The target is a winged helix-turn-helix transcriptional regulator from Campylobacter.

Target sequence: MRYVDIFELKSDFMRALAHPLRVQIVEILGDKSMSVSEICENLNKEQATISKHLSVLKSAGILKGEKSGLHVFYSVDICCLPNFLECINRILEEKITKNSKNARSIIKNLR

Starting nanobody, numbered sequentially along the chain: EVQLVESGGGVVQPGGSLRLSCVASRIDVSKSGMAWYRQTPGNQRDWLATIPISGGTDYADSVKGRFTVSRDNAKNTVYLQMNSLRPEDTALYYCRDLGKGYWGQGTLVTVSS

Predicted starting complex, target first:
């Protein structure tokens, strides 16, 4: 193939993140490395569930795993991804604050 | 660049003790699982101990009860306390970061009478 569709590749990457639990995994990892058991305890989820989502994220190149003894430690393999999610959080917080001000204003005017 | 620098190796008699240090730069040991390995000539590196960020340490059977891994976040340093040393503990000892997978250069421990 002489041409690579970069938009399909970008879409596949975004699809790997398009699950609430997978976003949570990336956010709790941040710049840390955590074992599977540490991730499960942090999110209060079963190991089978977490392992499934870790596999999706690893296959997409978002996470890397390192074995140590009987445990595997995961970290975010894309250095800018935690900062990107932080930017999304700030955008969402601004939207929520603006919507709350609008709702309060409407309630006051009905009184 | 990330660096892990091991020190504290040397020559010790059987039954003796040594404390190895692994000083990290450009990586925060408080945010990474850290591990110790050792290697004898002609062999693969053997896992010895792991310290996750949660602090729940794990050890290979061959060193359990004799070796203790610990971390000092203020000094950005990981330690391996080695007690009751035996001649079979003679090896090159390596520190490893489990986030990015970096290795130190190693420090030599020789246990002989």
């Amino acid at each position: 193939m002489r041409y690579v569709d970069i938009f399909e590749l970008k879409s596949d990457f975004m699809r790997a993140l398009a699950h609430p639990l997978r976003v949570q995994i990336v956010e709790i990892l941040g710049d840390k490395s955590m074992s599977v058991s540490e991730i499960c305890e942090n999110l209060n989820k079963e190991q089978a569930t977490i392992s499934k989502h870790l596999s999706v994220l690893k296959s997409a190149g978002i996470l890397k795993g390192e074995k140590s003894g009987l445990h595997v430690f995961y970290s975010v393999d894309i250095c800018c991804l935690p900062n990107f999610l932080e930017c999304i959080n700030r955008i969402l917080e601004e939207k929520i604050t603006k919507n709350s001000k609008n709702a309060r204003s409407i309630i006051k005017n009905l009184r | 660049e990330v660096q892990l620098v091991e020190s504290g190796g040397g020559v010790v008699q059987p039954g003796g003790s040594l404390r190895l240090s692994c000083v990290a730069s450009r990586i925060d040991v408080s945010k990474s699982g850290m591990a110790w390995y050792r290697q004898t000539p002609g062999n693969q590196r053997d896992w010895l101990a792991t310290i996750p960020i949660s602090g729940g340490t794990d050890y290979a059977d061959s060193v359990k009860g004799r070796f203790t891994v610990s971390r000092d976040n203020a000094k950005n340093t990981v330690y391996l306390q080695m007690n009751s040393l035996r001649p079979e503990d003679t090896a090159l000892y390596y520190c490893r970061d489990l986030g990015k997978g970096y290795w130190g250069q190693g420090t030599l421990v020789t246990v002989s009478s």

None of these binders has been made or tested, so every structure and binding effect here is a prediction.

The first mutant is G99P, in CDR3, where the binder's Gly99 makes a backbone hydrogen bond to target Ser75. On a quick pass, the prediction is that it helps binding, and it becomes the best design so far. Pro99 gives up that bond but lies against target Lys64, Gly65, Glu66, Phe73, Tyr74 and Ser75. Its neighbours Leu98 and Lys100 gain backbone hydrogen bonds to target Ser33 and Glu66, respectively. The ring probably both fills space on these strands and stiffens the loop.

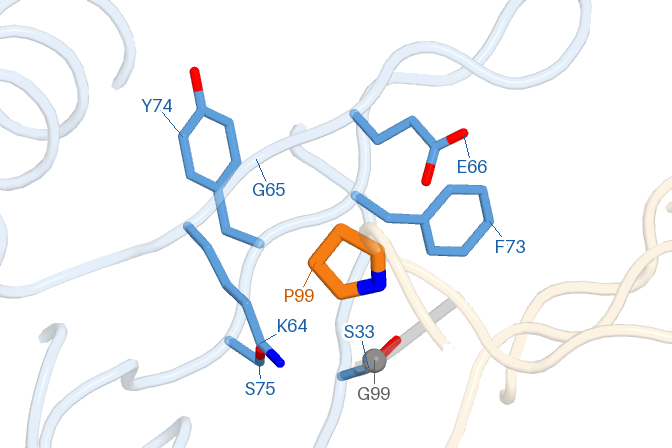
G99P beside target Lys64, Glu66 and Phe73, with the old side chain gray, the new one orange and target residues blue. These views use one predicted model apiece and draw its polar contacts as dashes; some don't hold up in repeat predictions, and the text doesn't count them.

Next is S32K+G33R+R96Q. In CDR1, Ser32 grazes target Ser33 and Gly33 makes a backbone hydrogen bond to it, while CDR3's Arg96 forms a salt bridge with target Glu66. Against this target, the combination is predicted to be very unfavorable. No reliable binding pose emerges. Crowding at position 33 or the loss of the salt bridge could be responsible, but the edits can't be separated.

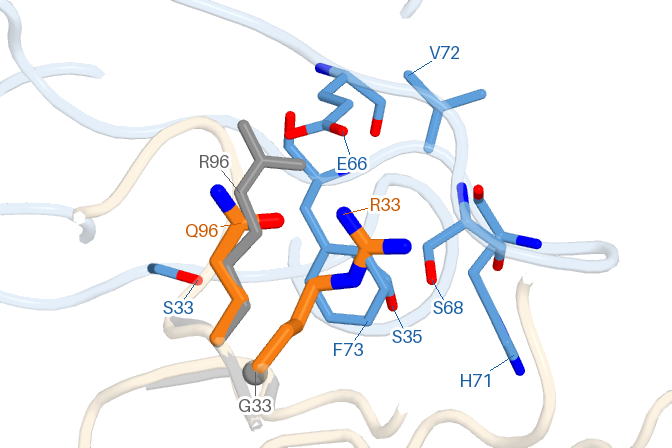
G33R and R96Q laid onto the earlier design's pose, near target Ser33, Glu66 and Phe73.

P52R replaces a CDR2 proline that rests on target His71 and Phe73. When binding is modelled, this edit hurts badly. The nanobody has no convincing placement, perhaps because a long, charged side chain suits this aromatic patch poorly.

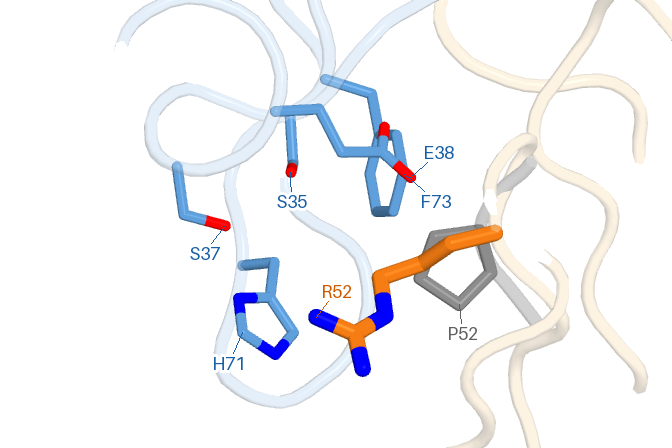
P52R near target Glu38, His71 and Phe73.

S32K+G33A+P52L revisits the binder's Ser32 and Gly33, both at target Ser33, and Pro52, on target His71 and Phe73. The set seems to help predicted binding and becomes the best design so far. The binder's Lys32 hydrogen-bonds to the backbone of target Asp31, Ala33 keeps the backbone bond and adds contact with target Phe73, and Leu52 spans target Glu38 and Phe73.

Elsewhere, binder Tyr37 takes over from Trp47 and Thr50 in hydrogen-bonding to target Ser68. Binder Asp58 gains a bond to target His71, and Ile53 loses its backbone bond to target Glu38. Better nonpolar cover of Phe73 is a plausible reason for the gain, though no single edit can take the credit.

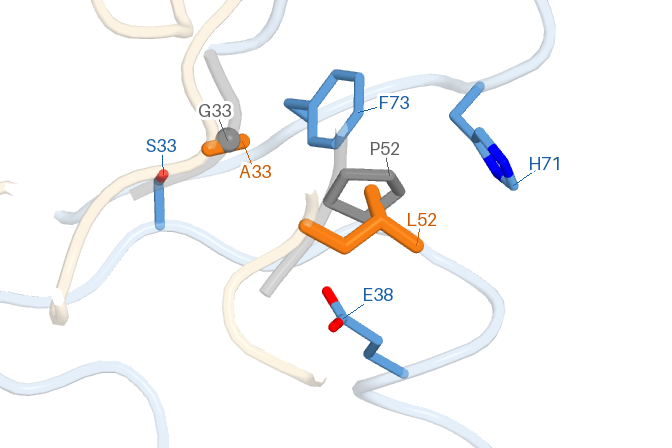
P52L and G33A with target Ser33, Glu38, His71 and Phe73.

D58Q changes the CDR2 aspartate that touches target Leu70 and hydrogen-bonds to target His71. The computed effect is unfavorable. Gln58 still bonds to His71 and now leans on it, but leaves Leu70. The shorter, negatively charged side chain may simply fit this loop better.

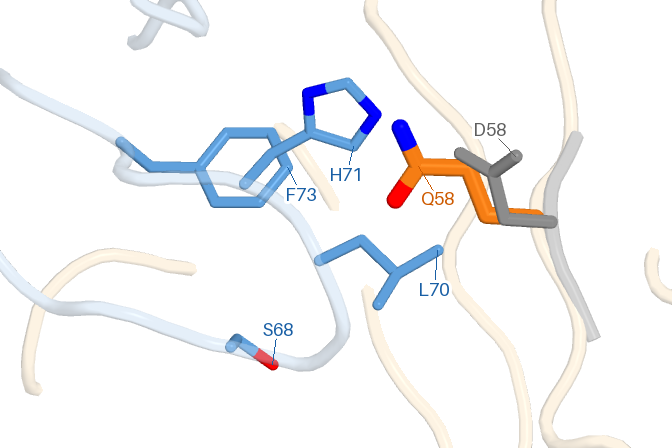
D58Q beside target Leu70 and His71.

P99G removes the binder ring that covers target Lys64 to Glu66 and Phe73 to Ser75. In the model, this hurts binding severely. There is no dependable pose, although the starting design had one with glycine here. The current design seems to rely on proline's packing or rigidity.

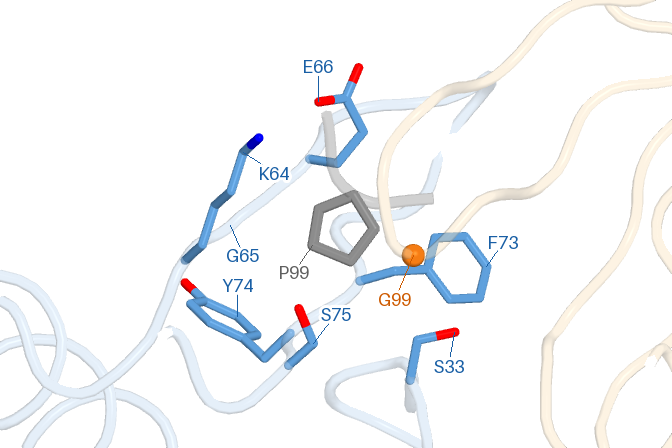
P99G opposite target Lys64, Glu66, Phe73 and Ser75.

D58R returns to the binder's Asp58 and its contacts with target Leu70 and His71. It looks very damaging to predicted binding. Like glutamine, arginine keeps a hydrogen bond to His71 and loses Leu70, and this time binder Ser54 also loses its bonds to target Glu38. Both longer replacements fare worse, which suggests that length or charge matters beyond the His71 bond itself.

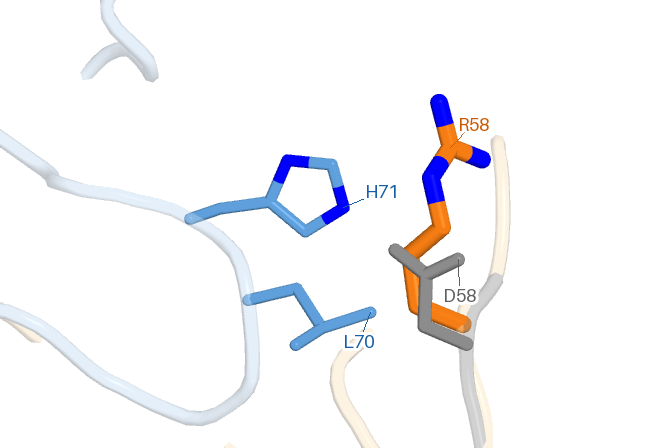
D58R next to target Leu70 and His71.

K32D+L98T+P99T alters binder Lys32, bonded to the backbone of target Asp31, and Pro99, on the target's strands. It also changes Leu98, which sits against target Ser68 and Phe73 and makes a backbone bond to target Ser33. The prediction is strongly unfavorable. No credible pose is found. Losing proline might be enough, but the mutant also shortens the leucine and puts an acid near target Asp31.

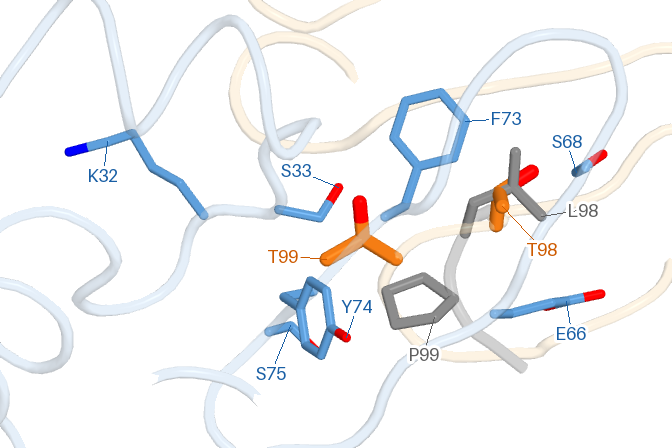
P99T and L98T laid onto the earlier design's pose, near target Glu66, Ser68 and Phe73.

P99S puts a small polar residue where the binder's proline meets the target strands around Gly65 and Tyr74. Modelled binding suffers greatly. The complex doesn't settle into a trustworthy arrangement, presumably because serine supplies neither the ring's nonpolar surface nor its backbone restraint.

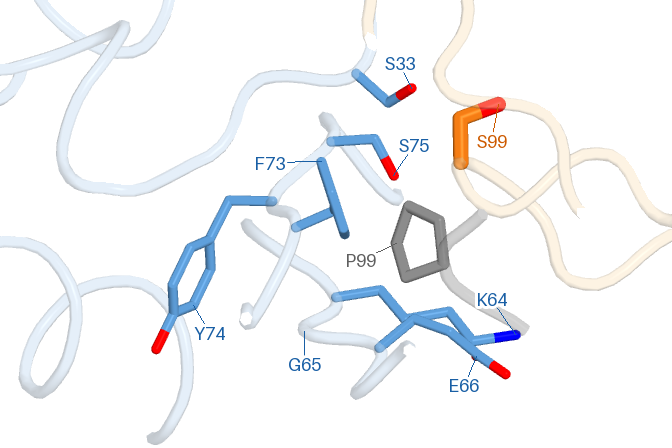
P99S facing target Lys64, Glu66, Phe73 and Ser75.

L98F enlarges the CDR3 leucine lying against target Ser68 and Phe73. A quick pass predicts that it hurts binding a lot. Phe98 keeps those contacts and the backbone bond to target Ser33, and adds target Glu66. CDR2 gains contacts too, while binder Lys32 loses its bond to target Asp31. The contacts don't explain so large a drop, though the bigger ring may strain the fit.

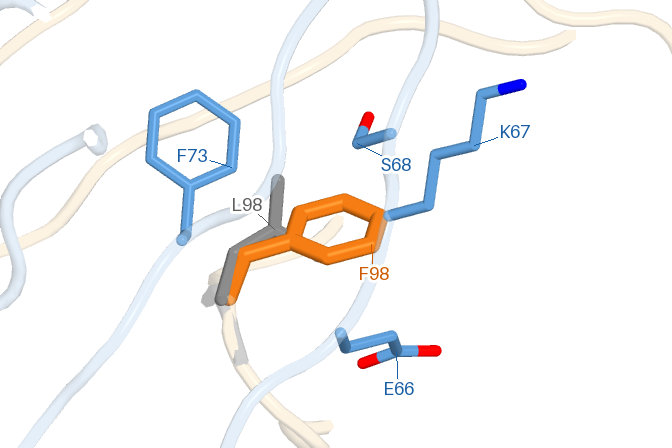
L98F among target Glu66, Ser68 and Phe73.

I53T swaps out the CDR2 isoleucine that nestles against target Lys32 and Met34. Essentially no effect is predicted, and the best design so far stays unchanged. Thr53 replaces that packing with a hydrogen bond to the backbone of target Ser33, which looks like a roughly even trade.

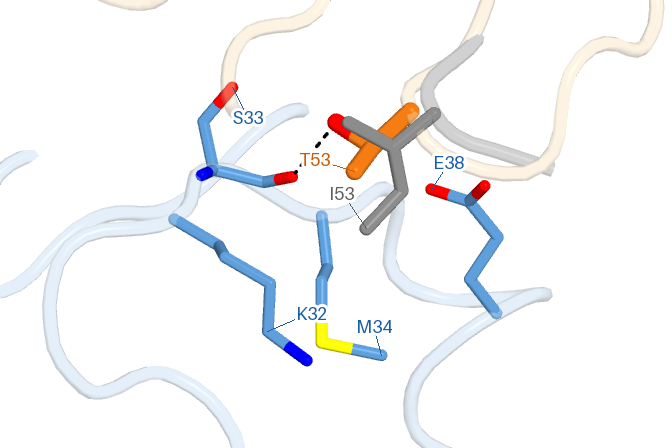
I53T near target Lys32, Ser33 and Met34.

P99K puts a long, positive side chain in place of the binder proline spanning target Lys64 to Glu66 and Phe73 to Ser75. Evaluated computationally, it hurts binding heavily. Again no reliable pose appears. Since glycine and serine do as poorly, the missing ring is a likelier cause than lysine's charge.

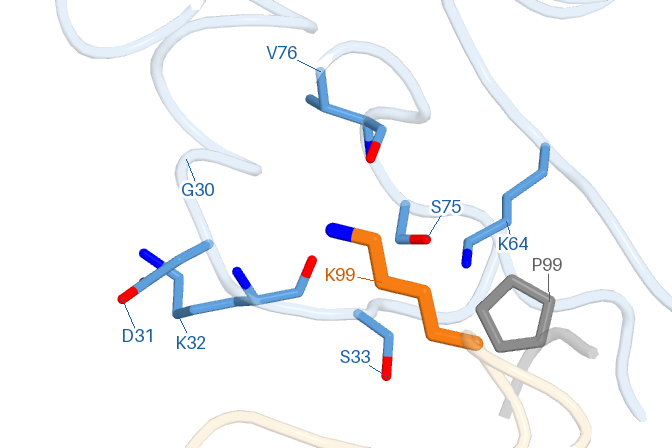
P99K laid onto the earlier design's pose, near target Asp31, Lys64 and Ser75.

K31T+A33N+S54K starts with binder Lys31, which forms a salt bridge with target Asp31, touches target Lys32 and pairs backbones with target Ser33. Binder Ala33 contacts target Ser33 and Phe73, and Ser54 hydrogen-bonds to target Glu38. The trio seems to hurt predicted binding badly. Thr31 keeps only the backbone pairing, Asn33 adds a bond to Ser33, and Lys54 finds no steady partner. The lost interactions with the two acids probably outweigh the new bond, and lysine doesn't secure a salt bridge just by being placed near Glu38.

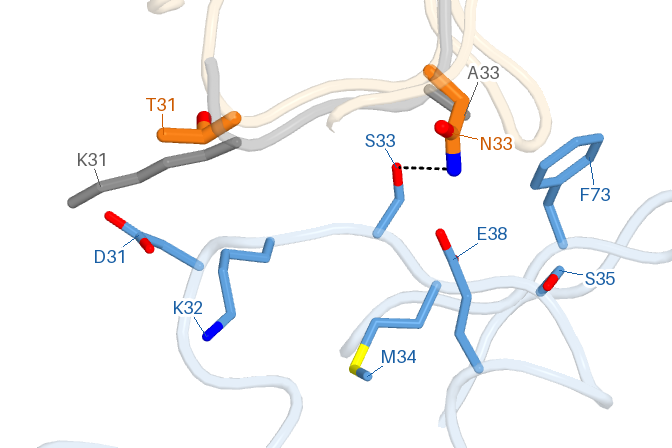
A33N and K31T with target Asp31, Lys32, Ser33 and Phe73.

L52I moves the branch point of the binder side chain resting on target Glu38 and Phe73. The computed result is about neutral, so leucine stays. Ile52 touches the same residues, suggesting that either shape will do. Binder Ser54 loses its bonds to Glu38 at no clear cost, so that loss alone is unlikely to explain the drop with D58R.

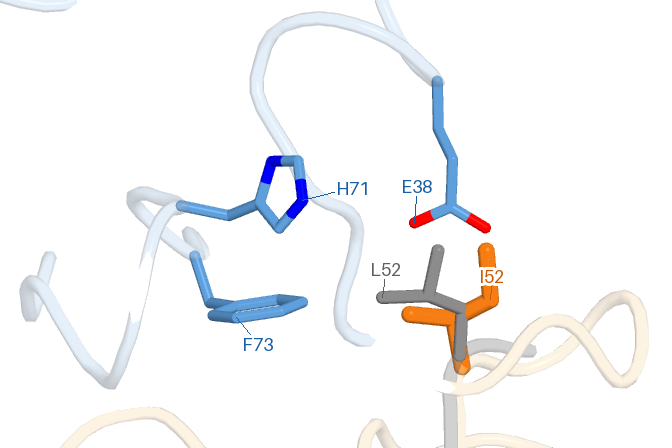
L52I beside target Glu38, His71 and Phe73.

K32H+I53T+P99G changes binder Lys32, bonded to target Asp31's backbone, Ile53, against target Lys32 and Met34, and Pro99, on the target's strands. In the model, it harms binding severely. No convincing pose remains. P99G does this alone and I53T is about neutral alone, so the glycine is the main suspect and little can be said about the histidine.

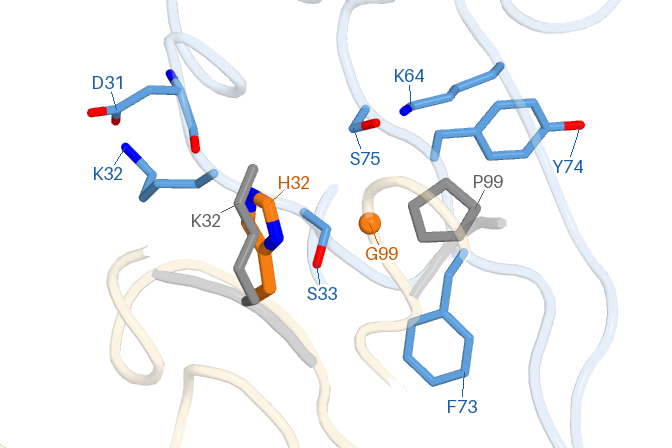
P99G and K32H laid onto the earlier design's pose, near target Asp31, Ser33 and Phe73.

S54G+L98D+K100T edits binder Ser54, bonded to target Glu38, Leu98, against target Ser68 and Phe73, and Lys100, which touches target Glu66 and makes a backbone bond to it. The prediction is that this hurts binding greatly. The nanobody can't be placed with confidence. An aspartate against Phe73 and near Glu66 is a plausible culprit, but it isn't tested alone.

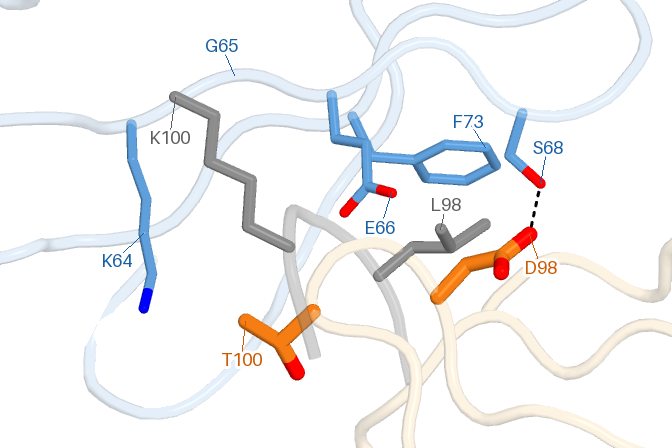
L98D and K100T near target Glu66, Ser68 and Phe73.

K31Q+T50Q+S54G replaces binder Lys31, salt-bridged to target Asp31, Thr50, touching target Phe73, and Ser54, bonded to target Glu38. The predicted effect is unfavorable. Gln31 keeps the backbone pairing but loses the salt bridge, and Gly54 only brushes Glu38. Gln50 and binder Trp47 gain hydrogen bonds to target Ser68, while binder Tyr37 loses its own and Asp58 leaves target Leu70. The new bonds apparently don't cover the losses.

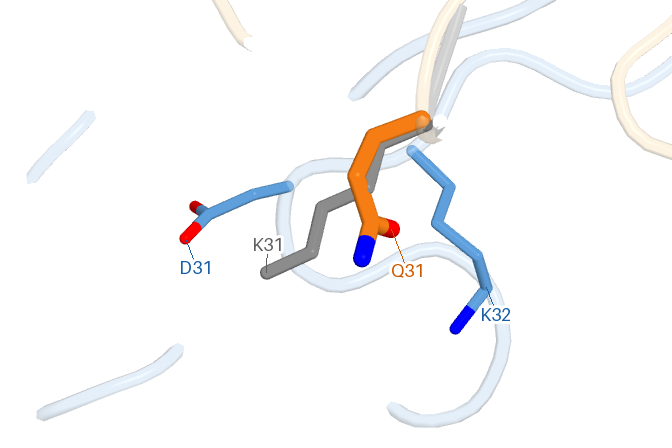
K31Q next to target Asp31 and Lys32.

The best design overall carries S32K+G33A+P52L+G99P. It is predicted to bind far better than the start, with moderate confidence in the modelled interface.

Final sequence: EVQLVESGGGVVQPGGSLRLSCVASRIDVSKKAMAWYRQTPGNQRDWLATILISGGTDYADSVKGRFTVSRDNAKNTVYLQMNSLRPEDTALYYCRDLPKGYWGQGTLVTVSS

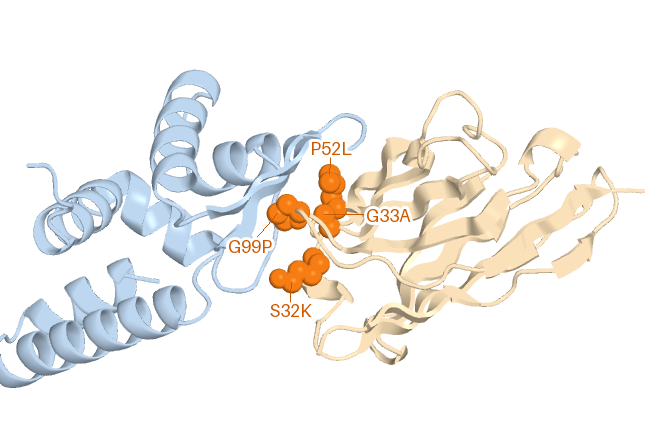
The whole final complex, with the target pale blue, the binder pale orange and side chains that differ from the start as orange spheres.

Above all, the predictions favor proline at binder position 99, lying across target Lys64 to Glu66 and Phe73 to Ser75. They also favor modest nonpolar side chains around target Phe73: alanine at binder position 33, leucine or isoleucine at 52, and leucine at 98. Aspartate is preferred at binder 58, by target Leu70 and His71, while 53 accepts isoleucine or threonine.

The favored design also points binder Lys31 and Lys32 toward target Asp31, Arg96 and Lys100 toward target Glu66, and Ser54 toward target Glu38, although these positions were only changed in combinations. The predictions argue against replacing Pro99, putting arginine at 52, lengthening 58 or enlarging 98 to phenylalanine, even where the change adds contacts.